# Tuning a minibinder against a bacterial thermonuclease

The surface that the binder covered on this bacterial thermonuclease combined helices and loops, with hydrophobic side chains lying among acidic and basic ones. The binder was an 89-residue helical miniprotein.

Target sequence: MRFRRTTWWNAGRWLALTALVGVLSTAASARAAAPCAMPRKPAGLHPVSVVRVVDGDTIVVHAADGRNQRVRLIGIDSPEVHASDKLRRDAQRSGRDAAAIQALGAKASEFTKKYLAGRQVELERDVTPADRYGRTLAYVWLGEELYNLVIVRDGYAGLLTLPPNVRYASVLAACHRTARESRRGLWALNE

Starting binder: MSKRELAEALADALRRFIEDVRSGSPDAKESQRRAKEAADRFKDKARGDALLYFLAKTAAMVDPDAPILPTDENNAEALLRALERRGYR

Computed backbone of the complex, before any changes:
Amino acid sequence: MRFRRTTWWNAGRWLALTALVGVLSTAASARAAAPCAMPRKPAGLHPVSVVRVVDGDTIVVHAADGRNQRVRLIGIDSPEVHASDKLRRDAQRSGRDAAAIQALGAKASEFTKKYLAGRQVELERDVTPADRYGRTLAYVWLGEELYNLVIVRDGYAGLLTLPPNVRYASVLAACHRTARESRRGLWALNE
Amino acid sequence: MSKRELAEALADALRRFIEDVRSGSPDAKESQRRAKEAADRFKDKARGDALLYFLAKTAAMVDPDAPILPTDENNAEALLRALERRGYR
């Protein structure tokens, strides 16, 4: 109910500093034209342990409540690694193509395993905390690194942006373009 | 339609969408819908090329009734460049 109390009432004191920072922010906006930059990790995130990597964009963590959670990484998509009804239908139409798609997904999965398997990470939620399949929707932080950015920047994931979960959509798009133009990861394989 | 014809129709649709977005055209949603439909027709011809198939499938998954997202232009550009690198015009 107090939607406007926290940000706007402090804005008066912050507007005096923001007016000075606003002049500096004009200069900082010119610097922000740089396309792919690691954002700052928000405060107050809680650690969880990565117990399994399902594929490039899905992990299982052991949460503080003692339960395992399936976590879907917000804003990214990787090729499928595992059989599904959709992949089976596609394989029936073209068996060689299914194997090639799974091999591409395996490269993305291996990248996520190398980065996250057995590690402690922190989960950042966006607006919608879970999908219709019961997976936790989150950004994954390994120390000061946003893993959702890392996998895109290094060329192992595409973009899949689903409103209202758009907190990092712009920086992920910038990093995706950089990875493509620099032919990183999977972008190098089609030469 | 042949693979080449479908690929070139898709490339044309993607160019139109990207231009409409960048110019602020009121036609951008319609050009997005056309690009989605062209990607849907093309994607099954791309199966021998796993990355091209993945990119075309992503383009075919766009919700034509939703607002255009900042990443929709980026994904369209990725697919267009992938088509061009393979010799489609």

All structures and binding changes here came from computation, not measurement. Each candidate was built on and compared with the best design so far, called the template.

## 1. p.Phe54Leu

What p.Phe54Leu did to predicted binding was weaken it severely. In the binder's third helix, Phe54 had rested against target loop residues Asp77, Ser78 and Pro79. Leucine reached only Pro79, suggesting that this loop needed the ring's broad face. The starting design remained the template.

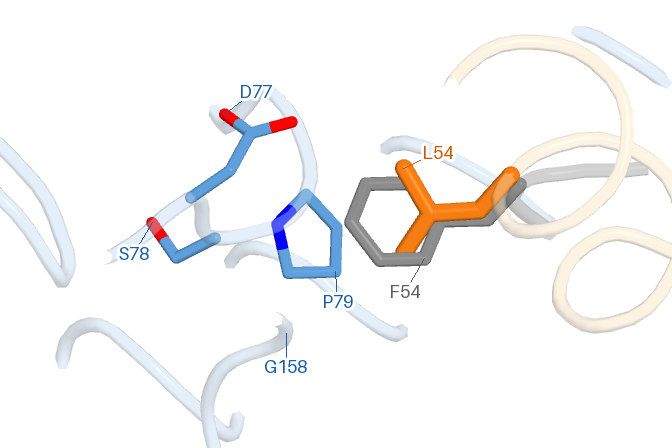
The p.Phe54Leu substitution beside target Asp77, Ser78 and Pro79, with the old side chain gray, the new one orange and target residues blue. Each close-up shows one of several predicted models, with close polar atoms joined by dashes; the text goes by what most predictions agree on, which may be fewer bonds.

## 2. p.Ala78Lys

Under the p.Ala78Lys variant, interaction with the target was predicted to be strongly disfavoured. Binder Ala78, in the fourth helix, had sat against target Arg180. Lysine probably brought both excess bulk and a repelling charge, although its placement was too uncertain to confirm this. Alanine stayed.

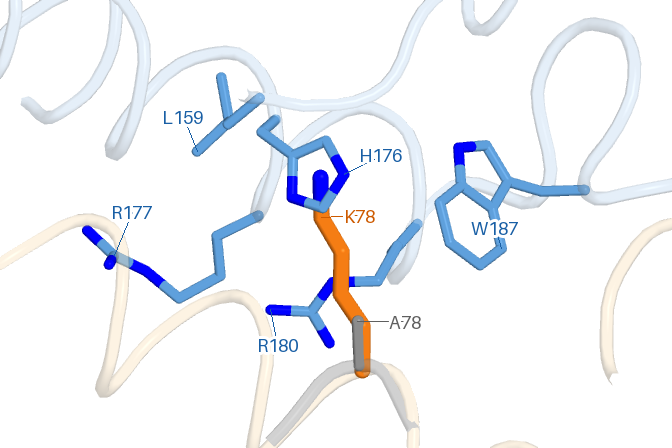
The p.Ala78Lys variant laid onto the template's pose, near target His176, Arg177, Arg180 and Trp187.

## 3. p.Arg85Gln

Modeling suggested that, upon p.Arg85Gln, the binder lost affinity for the target. Arg85, in the binder's fourth helix, had lain near the similarly charged target Arg183, which glutamine only grazed. Elsewhere, binder Met61 met target Leu160. Removing a repulsion might have been expected to help, so the contacts did not explain the loss. The substitution was dropped.

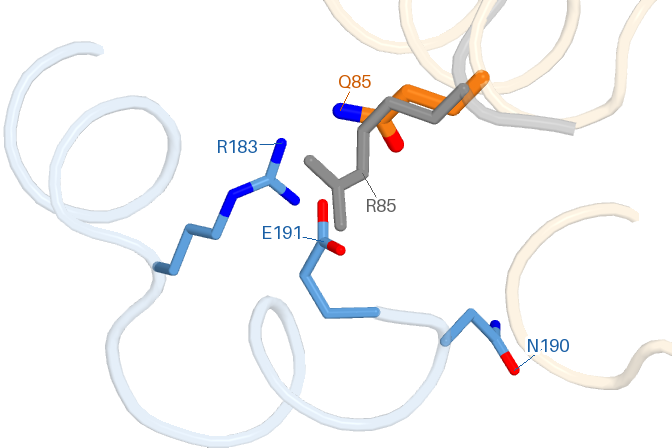
The p.Arg85Gln substitution near target Arg183, Asn190 and Glu191.

## 4. p.Thr71Leu/p.Asn74Gln

Within the binder, the p.Thr71Leu/p.Asn74Gln change sharply decreased predicted affinity. In the fourth helix, Thr71 had nestled among target Leu159, Thr161, Ala169 and Ala173, hydrogen-bonding to Thr161. Binder Asn74 had hydrogen-bonded to target His176 and the Ala173 backbone.

Neither replacement could be placed reliably. Leucine's extra bulk and missing hydroxyl offered a plausible cause, but glutamine could also have contributed. Both were discarded.

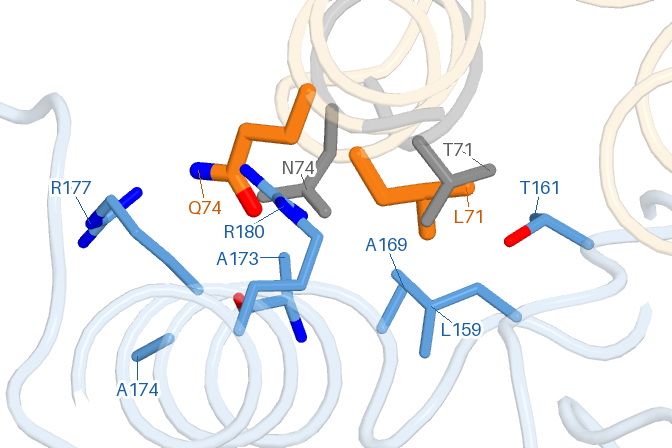
The p.Thr71Leu/p.Asn74Gln substitutions near target Leu159, Thr161, Ala169 and Ala173.

## 5. p.Asn74Asp/p.Ala82Leu

What p.Asn74Asp/p.Ala82Leu did to predicted binding was strengthen it. Binder Asp74 lost asparagine's bond to the target Ala173 backbone, but kept the His176 hydrogen bond and added a salt bridge to Arg180. Position 82, further along the helix, made no lasting target contact before or after.

An acid suited this basic patch, though leucine might have helped indirectly by stabilizing the helix. This candidate became the template.

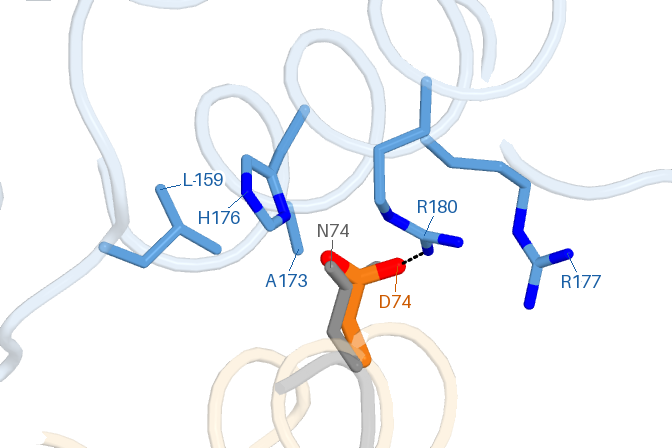
The p.Asn74Asp substitution near target His176, Arg177 and Arg180.

## 6. p.Arg34Glu/p.Asp44Glu

Under the p.Arg34Glu/p.Asp44Glu variant, interaction with the target was predicted to be essentially unaffected. Both positions lay in the binder's second helix, where residue 34 never steadily engaged the target. Asp44 had brushed target Arg93, while the longer Glu44 approached the like charge of target Asp90, apparently at little net cost. The template stood.

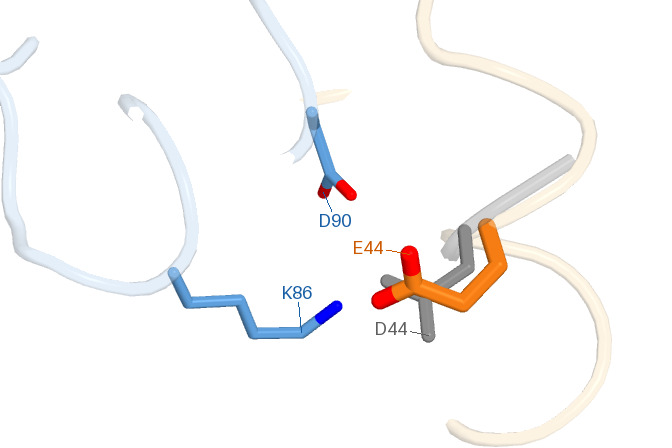
The p.Asp44Glu substitution near target Lys86 and Asp90.

## 7. p.Leu51Ile/p.Glu77Asp

Modeling suggested that, upon p.Leu51Ile/p.Glu77Asp, the binder lost affinity. Leu51, in its third helix, had leaned on target Trp187, whereas isoleucine only skimmed Leu104, Leu186 and Trp187. Shortening the binder's acid at 77 moved its salt bridge from target Arg177 to Arg180.

Looser packing by isoleucine, which branches nearer the backbone, seemed a likely cause, but the effects were not separated. Neither substitution was kept.

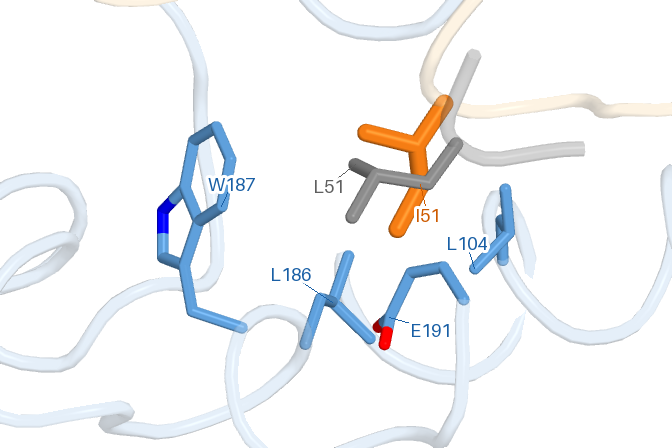
The p.Leu51Ile substitution near target Leu104, Leu186 and Trp187.

## 8. p.Ala66Gln/p.Thr71Ile

Within the binder, the p.Ala66Gln/p.Thr71Ile change greatly decreased predicted affinity. Ala66, in a binder loop, had touched target Pro163, and neither new residue had a dependable modelled position. Isoleucine preserved threonine's branching but was larger and could not hydrogen-bond to target Thr161.

Together with candidate 4, this suggested that the site wanted a small polar residue, although both tests included a second substitution. The pair was rejected.

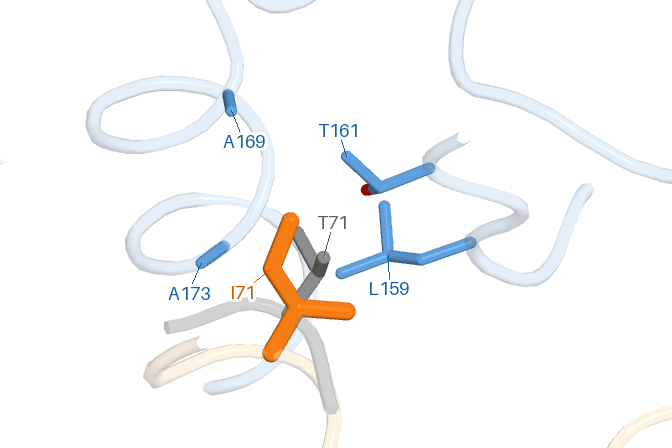
The p.Thr71Ile substitution near target Leu159, Thr161, Ala169 and Ala173.

## 9. p.Arg47Lys

What p.Arg47Lys did to predicted binding was leave it about as it was. Arg47, in the binder's second helix, had formed a salt bridge with target Asp90 and lain against Asp97. Lysine did both, while approaching target Lys86 as well as Arg93. Either long, positive side chain apparently served here, and arginine stayed.

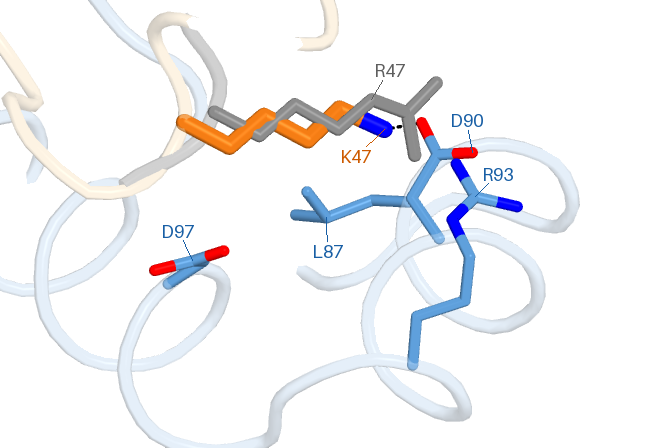
The p.Arg47Lys substitution near target Asp90, Arg93 and Asp97.

## 10. p.Met61Lys/p.Arg81Asp

Under the p.Met61Lys/p.Arg81Asp variant, interaction with the target was predicted to be favoured. In the binder's third helix, Lys61 preserved methionine's contact with target Leu160 and added a salt bridge to target Asp77. Binder position 81 had no steady partner in either form, but aspartate made the fourth helix more negative near the target's arginines.

Either electrostatic change could have helped, and both entered the template.

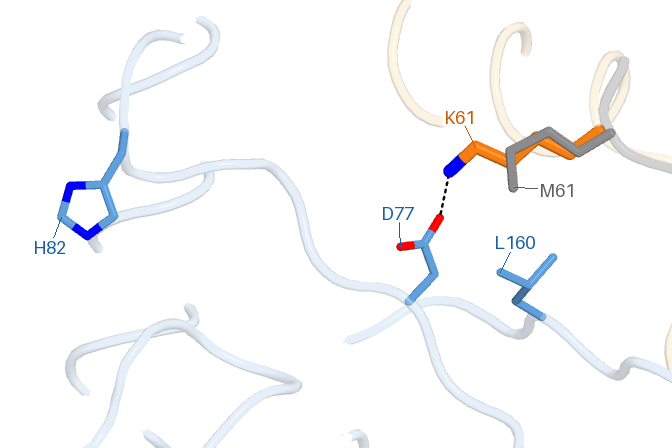
The p.Met61Lys substitution near target Asp77, His82 and Leu160.

## 11. p.Asp74Glu

Modeling suggested that, upon p.Asp74Glu, the binder gained affinity. In the template, Asp74 already hydrogen-bonded to target His176 and formed salt bridges with Arg177 and Arg180. Glutamate kept these, added a hydrogen bond to the Arg177 backbone and pressed against Ala173 and Arg177.

Nearby, binder Asp81 paired with target Arg180, and binder Ala78 shifted from Arg180 to Trp187. Binder Leu51 also reached target Leu104. The extra methylene probably let the acid fit better without losing its charged partners. Glu74 was carried forward.

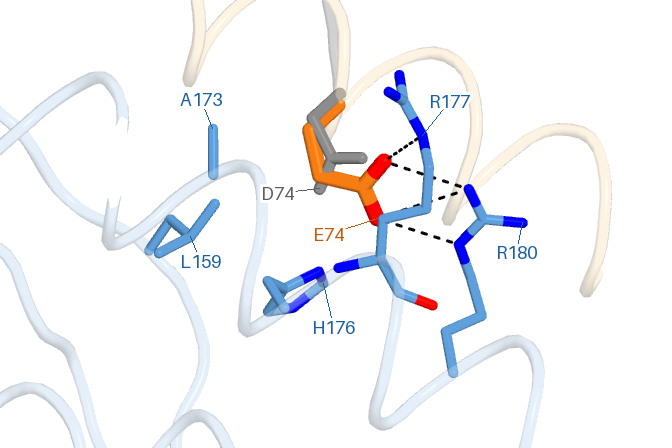
The p.Asp74Glu substitution near target Ala173, His176, Arg177 and Arg180.

## 12. p.Tyr53Asn

Within the binder, the p.Tyr53Asn change did not appreciably alter predicted affinity. Tyr53, in the third helix, had covered target Ile101, which asparagine scarcely reached. The backbone of binder Gly48 gained a hydrogen bond to target Asp97, perhaps offsetting the lost packing. This ring seemed more dispensable than its neighbour Phe54, but the template was retained.

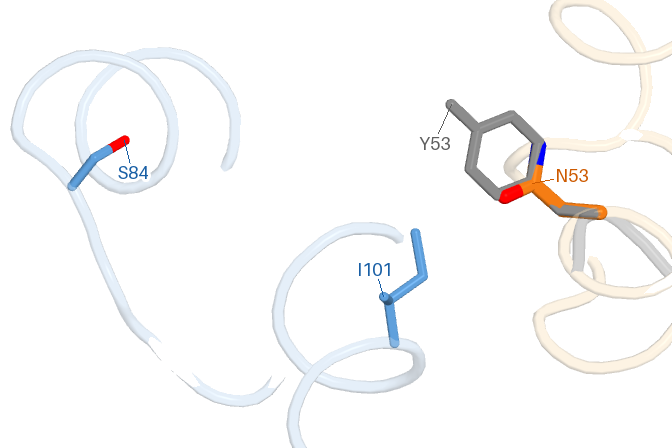
The p.Tyr53Asn substitution near target Ser84 and Ile101.

## 13. p.Lys57Arg

What p.Lys57Arg did to predicted binding was leave it much the same. From the binder's third helix, both residues formed a salt bridge with target Glu80, so the shape of the charged group appeared to matter little. Lysine stayed.

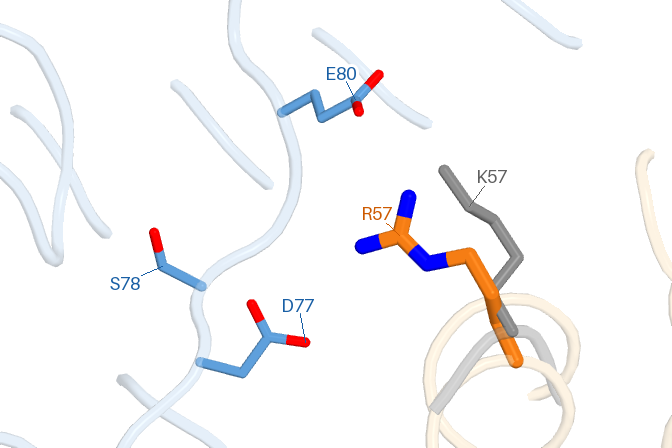
The p.Lys57Arg substitution near target Asp77, Ser78 and Glu80.

## 14. p.Arg47Leu/p.Tyr53Val

Under the p.Arg47Leu/p.Tyr53Val variant, interaction with the target was predicted to be heavily disfavoured. Binder Arg47 had lain against target Leu87 and Asp97, and binder Tyr53 against Ile101. The new contacts could not be resolved with confidence.

The earlier tolerance of Lys47 and Asn53 pointed toward the loss of a long, positive residue near the target's aspartates. However, valine fits helices poorly and could have contributed. Both were discarded.

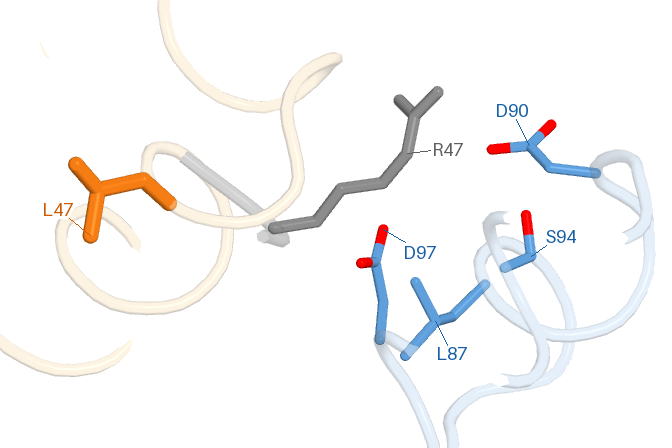
The p.Arg47Leu substitution, with the variant laid onto the template's pose, near target Leu87, Asp90 and Asp97.

## 15. p.Glu77Lys/p.Arg85Gln

Modeling suggested that, upon p.Glu77Lys/p.Arg85Gln, the binder roughly retained its affinity. Binder Glu77 had formed salt bridges with target Arg177 and Arg180, whereas lysine only brushed Arg180. Binder Glu74 also lost its bridge to Arg177, and Gln85 no longer engaged target Arg183.

Relief of repulsion at 85 might have compensated, but that substitution alone had lowered predicted affinity in candidate 3. The contacts left this tolerance unexplained, and the template stood.

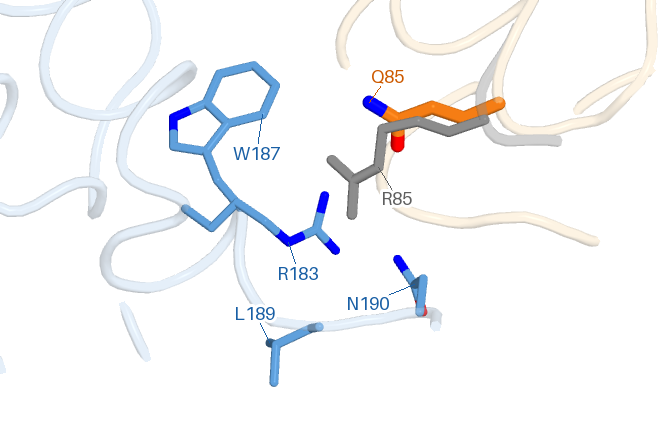
The p.Arg85Gln substitution near target Arg183, Trp187 and Asn190.

## 16. p.Lys61Leu

Within the binder, the p.Lys61Leu change did not noticeably alter predicted affinity. Leucine gave up the salt bridge to target Asp77 and found no steady partner. That bridge therefore seemed dispensable, hinting that Asp81 or the removal of Met61 had mattered more in candidate 10. Lysine stayed.

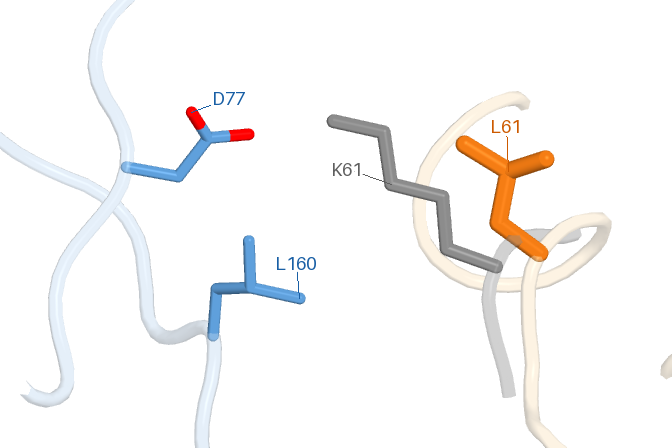
The p.Lys61Leu substitution near target Asp77 and Leu160.

## The best design and what this target wanted

Candidate 11 was best overall, carrying p.Met61Lys/p.Asn74Glu/p.Arg81Asp/p.Ala82Leu. Its predicted binding was far better than the starting design's, and its interface was modelled with confidence.

Final binder: MSKRELAEALADALRRFIEDVRSGSPDAKESQRRAKEAADRFKDKARGDALLYFLAKTAAKVDPDAPILPTDEENAEALLDLLERRGYR

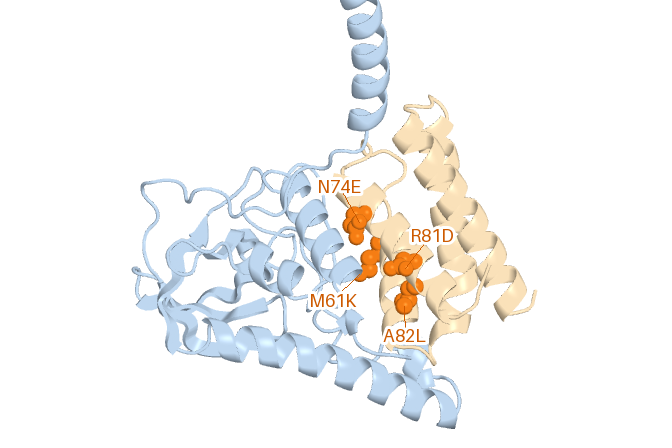
The final complex, with the target pale blue, the binder pale orange and side chains that differ from the start as orange spheres.

The predictions favoured a binder that paired close packing with acids facing the target's basic helix. The clearest gain came from glutamate at binder position 74, which engaged target His176, Arg177 and Arg180, with binder Asp81 alongside. Packing was best served by an aromatic ring at 54 against the target's Asp77–Pro79 loop and alanine at 78. Less certainly, the predictions favoured leucine at 51 against target Trp187, threonine at 71 beside target Thr161, and arginine or lysine at 47 near the target's aspartates.

Binder positions 53, 57, 61 and 77 tolerated the odd replacement without a predicted gain, so not every visible salt bridge appeared necessary. The changes to avoid were shrinking Phe54 to leucine, placing a long cation at 78 and, probably, putting larger hydrophobic residues at 71 or removing the charge at 47.